# Reading an Interface: A Minibinder on a Chalcone Isomerase Domain-Containing Protein

## The starting design and how it sits

The target is a chalcone isomerase domain-containing protein from the bacterium *Asticcacaulis benevestitus*; the sequence shown may be one domain of it. The binder is a 63-residue minibinder. Both the structures and the binding outcomes here are computed, and no experiment has yet tested them.

Target sequence: MASAHAAAADTREPLTLVPGARKVGGARLKIMLVPVFDLTLYGPQGQWRAEEPFALRVDYLRALNGRAMAQHAADEISHQGFGDTQRLTAWQTQLKAILPDVLPGDRMTAVRDSTGATLFFKDKRSIGRIADTDFGRHFFAICLAPETSRPDLRRGLLGQG

Starting binder sequence: LEELFEELKDEFDYYDIRELKFIFRDAKKNPAGKELLEEIKRRTEKTKNGEIIKKLIDAYESQ

Predicted complex (target, then binder):
């Protein structure tokens, strides 16, 4: 009973943080022909606006290391031109503490909420929050900015593919 | 290793090559990265670029 109560307090359907959430689009990441994960973008009434709530859901197709994923995210933010290395190092450290190892079939969701904070979920379990709105802008820019290293993913996520 | 990456630049999207370098780094530290490299080698084996990819993975593994 106490364990079930604590689990209920830690769980939430992440899409409820996006008013009127509907799918905007989706895409599959492949690396050298290997499918790695499926991405799905959700926004109010199926539209994405960077300054409004939205959610990026990841359905993993292969095992990945969480600390490696955090390092990869920081590398992508830097590659897109973010030059504040002290902030980037701090963000990478926060991501390493938040992101778990994942297995095929696992699902994670990153949500930009109404305050501009970024909330992370594994399934319905909240696993971390980064309130810095600049973090969220650059983090989601990895896949959603015109400067993304994967324009094919961006086109799919925006329903343009 | 960098010499082999240069050979791939003419045949792969530059961003795919950056992802592969990330996977090499991860593979030294955990089984998930190693498993992904083995799947890449298997899936590309009979493609145009399979021999280059195999050389790159073999060179990485010999370091």
């Amino acid at each position: 009973m106490a364990s079930a109560h604590a689990a209920a307090a830690d769980t939430r359907e992440p899409l409820t943080l996006v008013p009127g959430a509907r799918k905007v689009g989706g895409a599959r990441l492949k690396i050298m022909l290997v499918p790695v994960f499926d991405l799905t973008l959700y926004g109010p009434q199926g539209q994405w606006r960077a300054e409004e709530p939205f959610a990026l859901r990841v359905d993993y197709l292969r095992a990945l290391n969480g600390r490696a994923m955090a390092q990869h995210a920081a590398d992508e933010i830097s590659h897109q031109g973010f030059g504040d290395t002290q902030r980037l190092t701090a963000w990478q450290t926060q991501l390493k503490a938040i992101l778990p190892d994942v297995l095929p079939g696992d699902r994670m969701t990153a949500v930009r909420d109404s305050t501009g904070a970024t909330l992370f979920f594994k399934d319905k379990r909240s696993i971390g929050r980064i309130a810095d709105t600049d973090f969220g802008r650059h983090f989601f820019a990895i896949c959603l900015a015109p400067e993304t290293s994967r324009p094919d993913l961006r086109r799919g996520l925006l329903g343009q593919g | 290793l960098e010499e082999l990456f240069e050979e791939l630049k003419d045949e792969f999207d530059y961003y795919d090559i950056r992802e592969l370098k990330f996977i090499f780094r991860d593979a030294k530290k955990n089984p998930a990265g190693k498993e992904l490299l083995e799947e890449i080698k298997r899936r590309t084996e009979k493609t145009k670029n399979g021999e280059i990819i195999k050389k790159l993975i073999d060179a990485y593994e010999s370091q």

In the starting model, the binder uses two helices and the loop between them. Helix 2 lies near the target's helical residues Ala68 to His79, where Arg18 forms a salt bridge with the target's Glu76 and Phe22 packs against Ala68 and His72. Helix 3 faces the target's strand region, where Ile40 sits on Met32 and Val34 and Glu35 pairs with Arg62. The connecting loop reaches the target's Ala63, Leu64 and Asn65. The target therefore offers a greasy strip (Ile31, Met32, Val34) bordered by charged and polar residues.

Each trial below is compared with the parent sequence, meaning the best design so far. A mutated design replaces the parent only if it is predicted to bind better.

## Phe22, on the helical face

Trial 1. Taken on its own, Phe22→Thr appears to be binding-neutral in the predictions, so the parent sequence stays as it is. Phe22 lies on the target's Ala68 and His72; the smaller, more polar Thr22 keeps only His72. Phe22 makes few contacts in this parent, which may be why trimming it costs little.

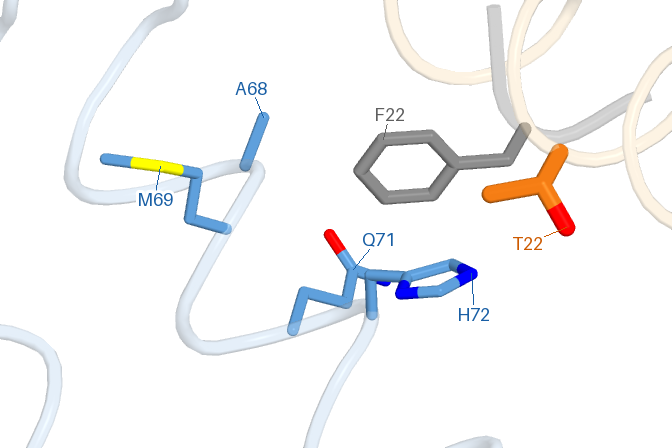
Phe22→Thr near the target's Ala68, Met69, Gln71 and His72, with the old side chain in gray, the new one in orange and target residues in blue. In every panel, a dashed line is a polar contact in that particular model; some don't hold up in repeat predictions, and the text doesn't count them.

Trial 2. Quick pass on Phe22→Ile: the mutation seems binding-neutral by prediction, and the parent sequence is kept. Like threonine, Ile22 holds on to the target's His72 and gives up Ala68. Isoleucine is still hydrophobic, so it plausibly preserves enough of the original character. Elsewhere, the binder's Tyr15 picks up a contact with the target's Arg150.

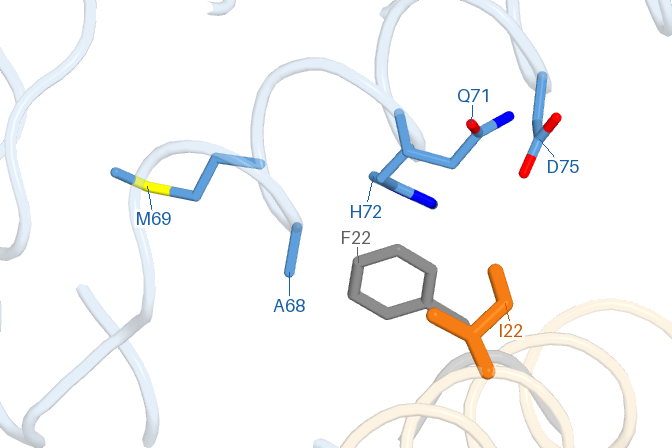
Phe22→Ile near the target's Ala68, Met69, Gln71, His72 and Asp75.

## Glu39 and Ile40, on the strand face

Trial 3. The predicted outcome of Glu39→Asp: it leaves the complex with the target essentially unchanged, and the parent sequence stays. Glu39 packs on the target's Val34 and Arg62. Asp39 still touches Val34 and now forms a salt bridge with Arg62. The negative charge survives the swap, which probably helps the shorter side chain stand in for the longer one.

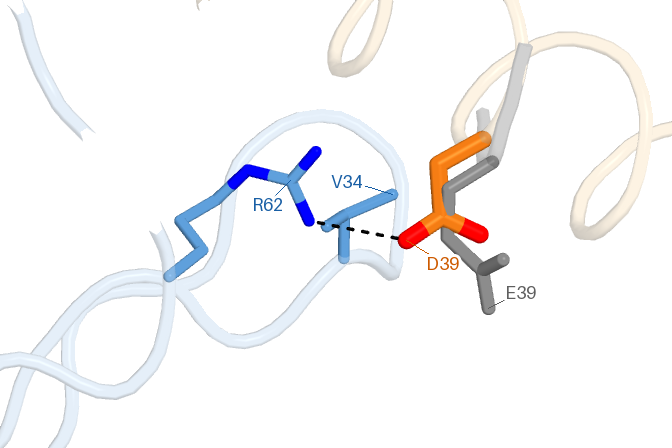
Glu39→Asp beside the target's Val34 and Arg62.

Trial 4. What Ile40→Tyr is predicted to do to binding is weaken it, and by a large margin; the parent sequence is retained. Ile40 rests on the target's Met32 and Val34, two hydrophobic residues. The model gives no reliable placement for the mutant, so its new contacts cannot be read. A reasonable inference is that the bulkier tyrosine, with its polar hydroxyl, suits this greasy spot poorly.

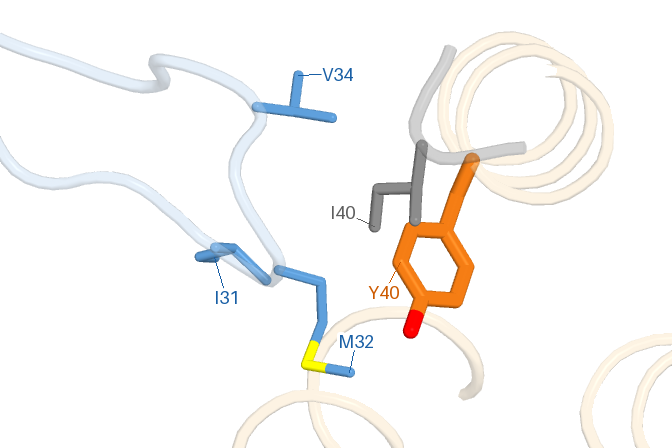
Ile40→Tyr facing the target's Ile31, Met32 and Val34.

## Mutations spread across helix 2, the loop and helix 3

Trial 5. With Tyr15→His, Phe22→Ile and Glu39→Leu together, the binder is expected to bind less tightly, a plain loss, and the parent sequence remains. Before the change, Tyr15 packs on the target's His79 and Ser149, Phe22 on Ala68 and His72, and Glu39 on Val34 and Arg62. The mutant's pose is too uncertain to show what replaces them. Since Phe22→Ile alone is predicted to be neutral, suspicion falls on the other two or on the combination, but nothing here separates them.

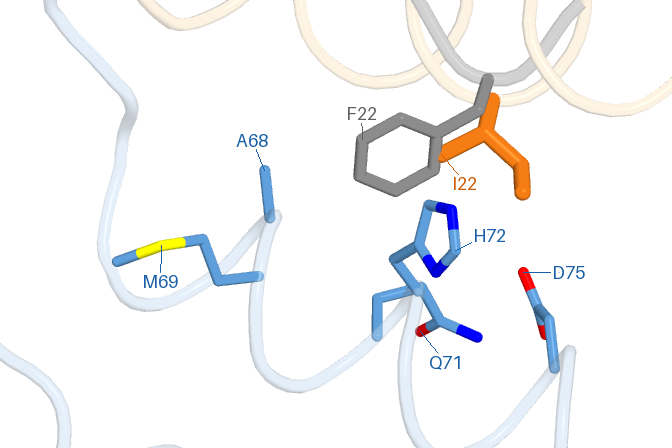
Phe22→Ile, from the triple mutant, near the target's Ala68, Met69, Gln71, His72 and Asp75.

Trial 6 evaluates Leu20→Pro, Phe22→Tyr and Glu35→Ala in one design. This binder is predicted to bind far more weakly than the parent sequence, which is kept. The parent's Leu20 covers the target's Met32, Phe22 contacts Ala68 and His72, and Glu35 forms a salt bridge with Arg62. The modeled mutant has no dependable position on the target. Proline tends to disrupt helices, and Leu20 lies within one, so that change is a natural suspect, though the trial cannot single it out.

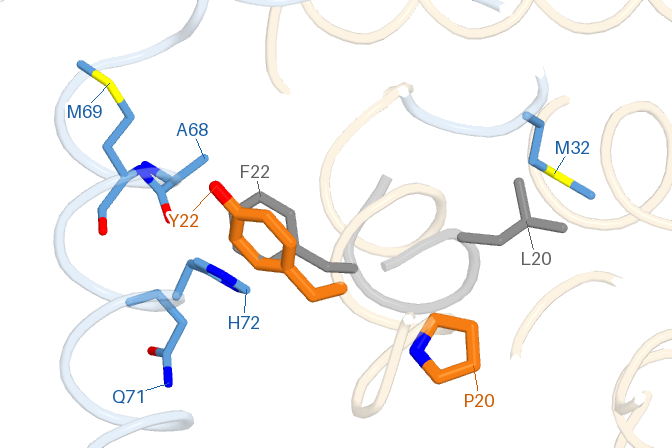
Phe22→Tyr and Leu20→Pro near the target's Met32, Ala68, Met69, Gln71 and His72.

Trial 7. Taken together, Asn30→Ile, Ile40→Met and Arg43→Leu appear to disfavor binding strongly in the predictions, and the parent sequence carries on. In the parent, Asn30 touches the target's Asn65, Ile40 packs on Met32 and Val34, and Arg43 lies along Leu33 and Val34. Once more the mutant cannot be placed with confidence, so the contacts do not explain the loss. The set makes the binder less polar at two positions, but which mutation matters is unknown.

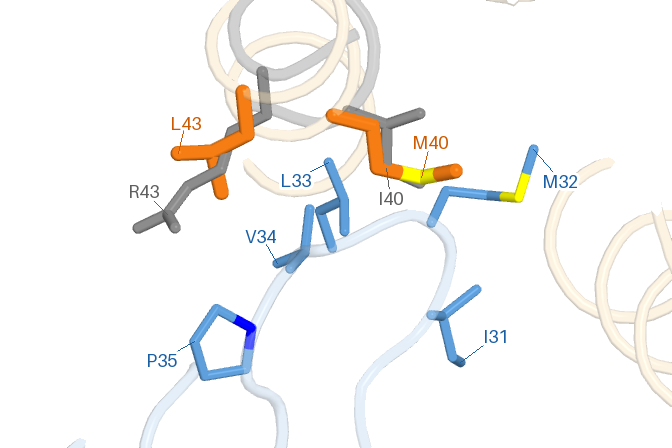
Arg43→Leu and Ile40→Met near the target's Ile31, Met32, Leu33, Val34 and Pro35.

## Leu20 and Glu35, one on each helix

Trial 8. Quick pass on Leu20→Val: it seems binding-neutral by prediction, and the parent sequence does not change. Both side chains pack on the target's Met32. Valine is smaller but equally nonpolar, which likely explains the tolerance. Around it, Arg18 gains a hydrogen bond to the target's His79, while Glu19 loses Ile31 and Thr44 loses Met32.

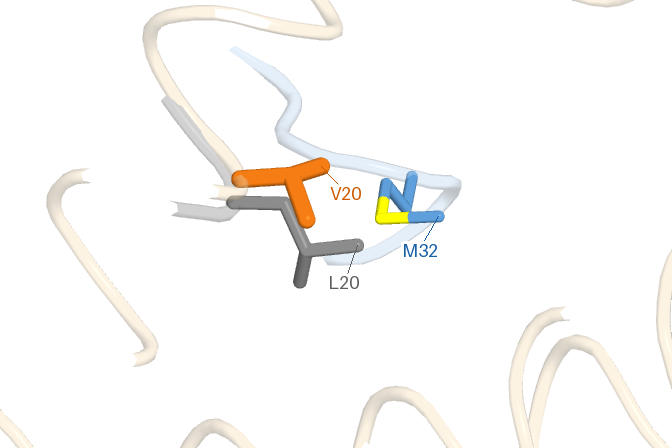
Leu20→Val against the target's Met32.

Trial 9. The predicted outcome of Glu35→Ala: it leaves the complex with the target about as stable as before, and the parent sequence stays. Glu35's salt bridge with the target's Arg62 disappears, yet the backbone of Ala35 hydrogen-bonds to that same arginine. This new bond may offset the lost charge pair. The result also makes Glu35→Ala a less likely source of the large loss in trial 6.

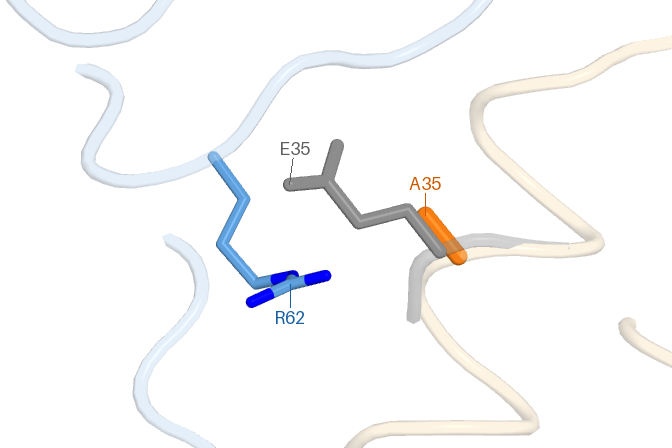
Glu35→Ala beside the target's Arg62.

## Arg25 and Glu19, along helix 2

Trial 10. What Arg25→Asn is predicted to do to binding is strengthen it, by a large margin, and the mutant becomes the new parent sequence. Arg25 only grazes the target's Asp75, and Asn25 makes equally slight contact with Ala68 and Gln71. Its neighbors change more. Arg18 now packs on Asp75 and hydrogen-bonds to His79, and Phe22 reaches Ile31; in exchange, Phe12 leaves Met32, Asp16 loses its salt bridge with Arg150, and Glu19 loses its hydrogen bond to His72. Perhaps the smaller, uncharged side chain lets helix 2 settle differently, but these contacts do not fully account for so large a gain.

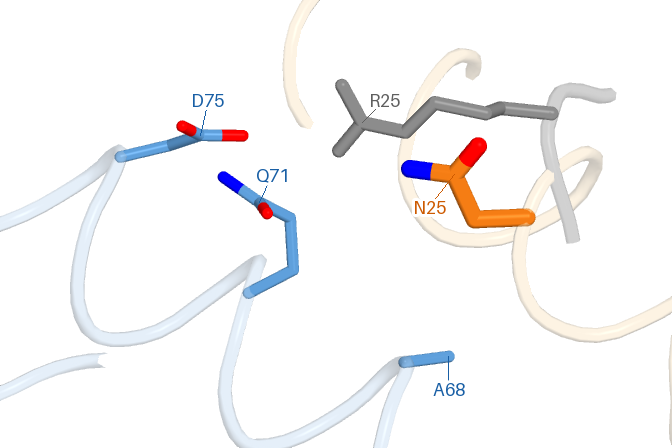
Arg25→Asn near the target's Ala68, Gln71 and Asp75.

Trial 11. With Glu19→Phe, the binder is expected to bind much less tightly, so the parent sequence with Asn25 is kept. In this parent, Glu19 packs on the target's Ile31 and forms a salt bridge with Arg150. Phe19 touches more hydrophobic surface, meeting Leu29, Ile31 and His72, but it has no charge to offer Arg150. Losing that pairing is a likely part of the cost. Arg18 also leaves Asp75, and Asn30 loses its hydrogen bond to the backbone of the target's Ala63.

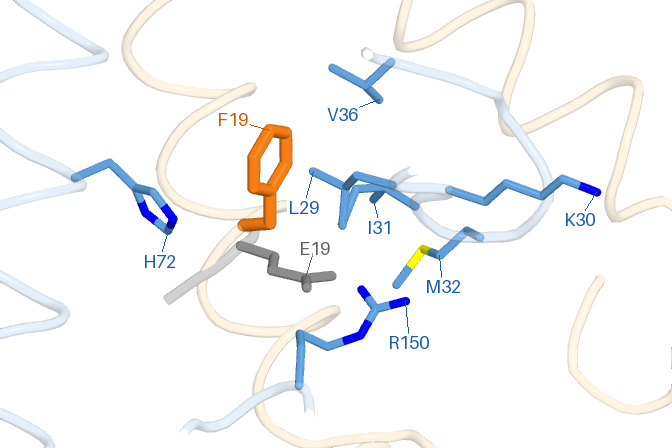
Glu19→Phe near the target's Leu29, Lys30, Ile31, Met32, Val36, His72 and Arg150.

## The loop and the start of helix 3

Trial 12 evaluates Leu8→Val, Ala32→Val and Leu36→Phe together. This binder is predicted to bind more strongly than the parent sequence, a plain improvement, and all three mutations are carried forward alongside Asn25. Residue 8 has no steady contact with the target before or after, and residue 32 merely brushes Ala63 in both versions. Position 36 changes most: Leu36 packs on the target's Val34 and Arg62, while Phe36 keeps both and adds Ile31 and Val36. The larger aromatic surface is a plausible source of the gain, though the three mutations were never separated.

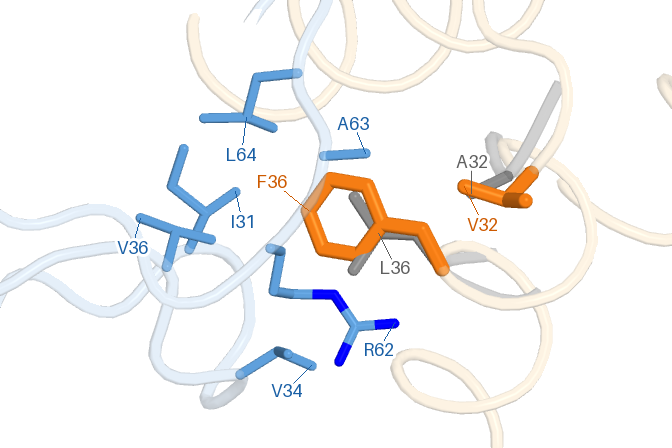
Leu36→Phe and Ala32→Val near the target's Ile31, Val34, Val36, Arg62, Ala63 and Leu64.

## The middle of helix 2

Trial 13. Taken together, Tyr15→Phe, Glu19→Val and Leu20→Phe appear to disfavor binding in the predictions, a plain loss, and the parent sequence stands. Phe15 trades the target's Arg150 for Ile31, and Phe20 stays on Met32. Val19 keeps Ile31 but loses both the salt bridge with Arg150 and the hydrogen bond to the backbone of Met32. That lost polar pairing may contribute, but the whole binder also shifts on the target, so no single mutation can be blamed.

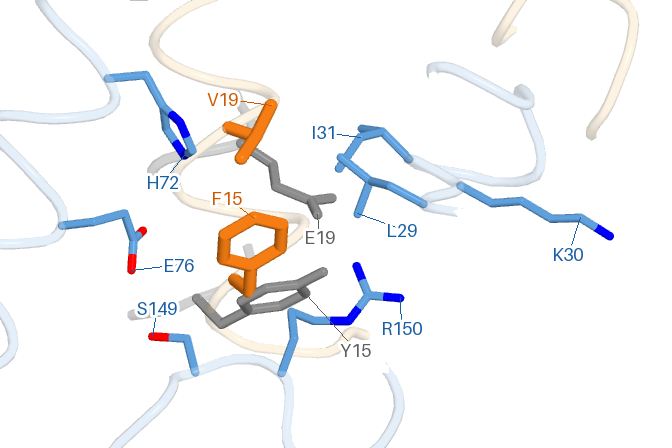
Glu19→Val and Tyr15→Phe near the target's Leu29, Lys30, Ile31, His72, Glu76, Ser149 and Arg150.

## Asp26, where helix 2 nears the loop

Trial 14. Quick pass on Asp26→Glu: it seems to hurt binding badly, according to the predictions, and the parent sequence is unchanged. Asp26 packs on the target's Leu64, and its side chain hydrogen-bonds to the backbone of Asn65. Glu26 loses both and packs on Ala68 instead. The charge is the same, so the extra length is the probable culprit. Arg18 also gives up its hydrogen bond to the target's Ser149.

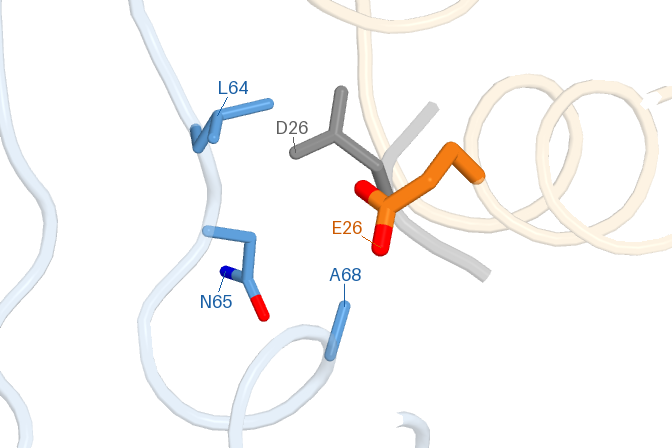
Asp26→Glu near the target's Leu64, Asn65 and Ala68.

Trial 15. The predicted outcome of Asp26→Glu, Glu39→Asp and Thr44→Ile combined: they strongly destabilize the complex with the target, and the parent sequence is kept. Glu26 again swaps Leu64 and Asn65 for Ala68. Asp39 stays on Val34 and gains a salt bridge with Arg62, while Ile44 loses Leu33 and only skims Met32. Asp26→Glu alone is predicted to be similarly costly, so it may explain much of this loss; what the other two add is unclear.

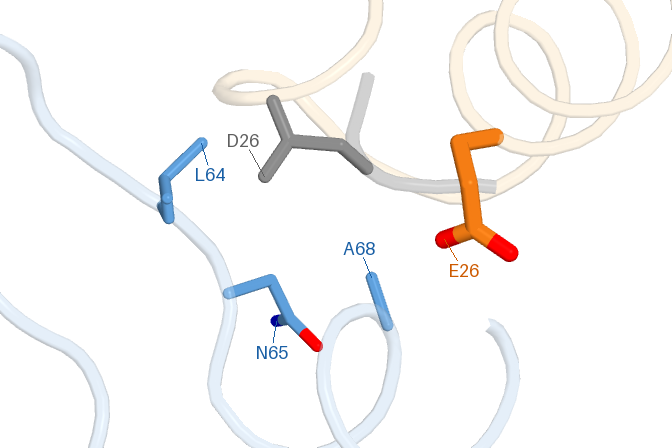
Asp26→Glu, from the triple mutant, near the target's Leu64, Asn65 and Ala68.

## Phe22 in the current parent

Trial 16. What Phe22→Ala is predicted to do to binding is weaken it, plainly, so the parent sequence stays. Phe22 now packs on five target residues: Ile31, Leu64, Ala68, Met69 and His72. Ala22 scarcely reaches His72. The loss of so much hydrophobic surface is the likely reason. The neutral results for threonine and isoleucine came from the starting design, where Phe22 had less to lose.

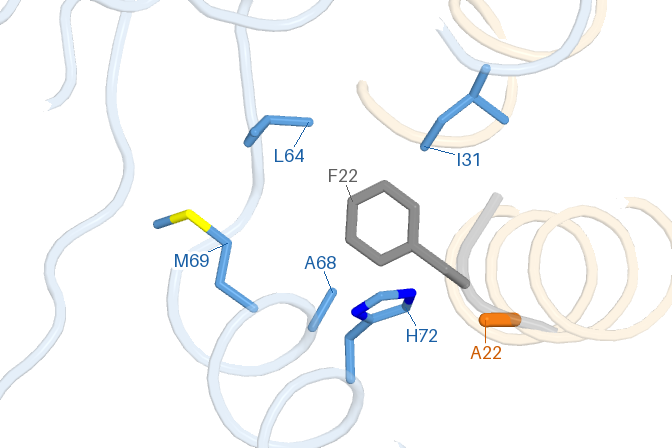
Phe22→Ala near the target's Ile31, Leu64, Ala68, Met69 and His72.

## The finished design

The best design overall is the parent sequence that emerged from trial 12. It carries Leu8→Val, Arg25→Asn, Ala32→Val and Leu36→Phe, and is predicted to bind far better than the starting design.

Final binder sequence: LEELFEEVKDEFDYYDIRELKFIFNDAKKNPVGKEFLEEIKRRTEKTKNGEIIKKLIDAYESQ

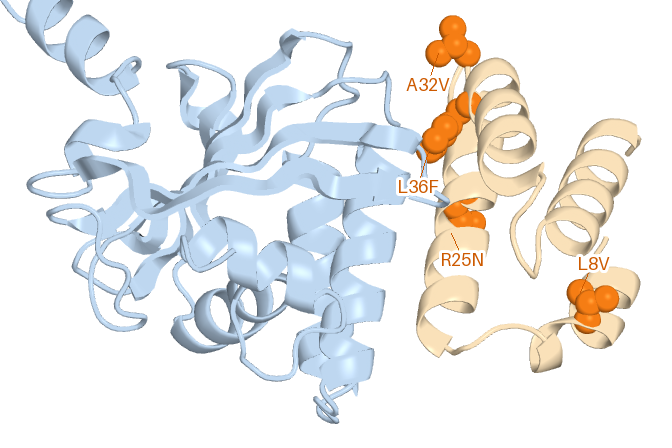
The whole final complex, with the target in pale blue, the binder in pale orange and the side chains that differ from the start as orange spheres.

## What this target wants from a binder

The predictions favor a hydrophobic center with well-matched polar contacts around it. On helix 3, position 40 should stay isoleucine over the target's Met32 and Val34; tyrosine is predicted to be costly there. Position 36 seems to welcome a phenylalanine that spans Ile31, Val34 and Val36, although that gain came with two other mutations. On helix 2, position 20 needs a modest nonpolar side chain on Met32, and leucine or valine serves. Phe22 earns its place once it is packed among Ile31, Leu64 and Ala68, and cutting it back to alanine is then unfavorable.

The polar positions call for more precision. Asp26 suits the backbone of Asn65, and the longer glutamate is strongly disfavored. Glu19 is best left acidic, facing Arg150; phenylalanine there is predicted to be harmful, and valine appeared only within a losing group. Asparagine is favored over arginine at position 25, for reasons the contacts leave partly open. Arg18 was never mutated, but its contacts with Glu76 and His79 suggest keeping it. Near Arg62, the demands are looser: in the starting design, Glu39 tolerates aspartate and Glu35 tolerates alanine.

The main things to avoid are oversized or polar replacements on the greasy strip and the loss of a paired charge in exchange for more hydrophobic contact. Proline within helix 2 is also a poor bet on general grounds, though its one trial included other mutations.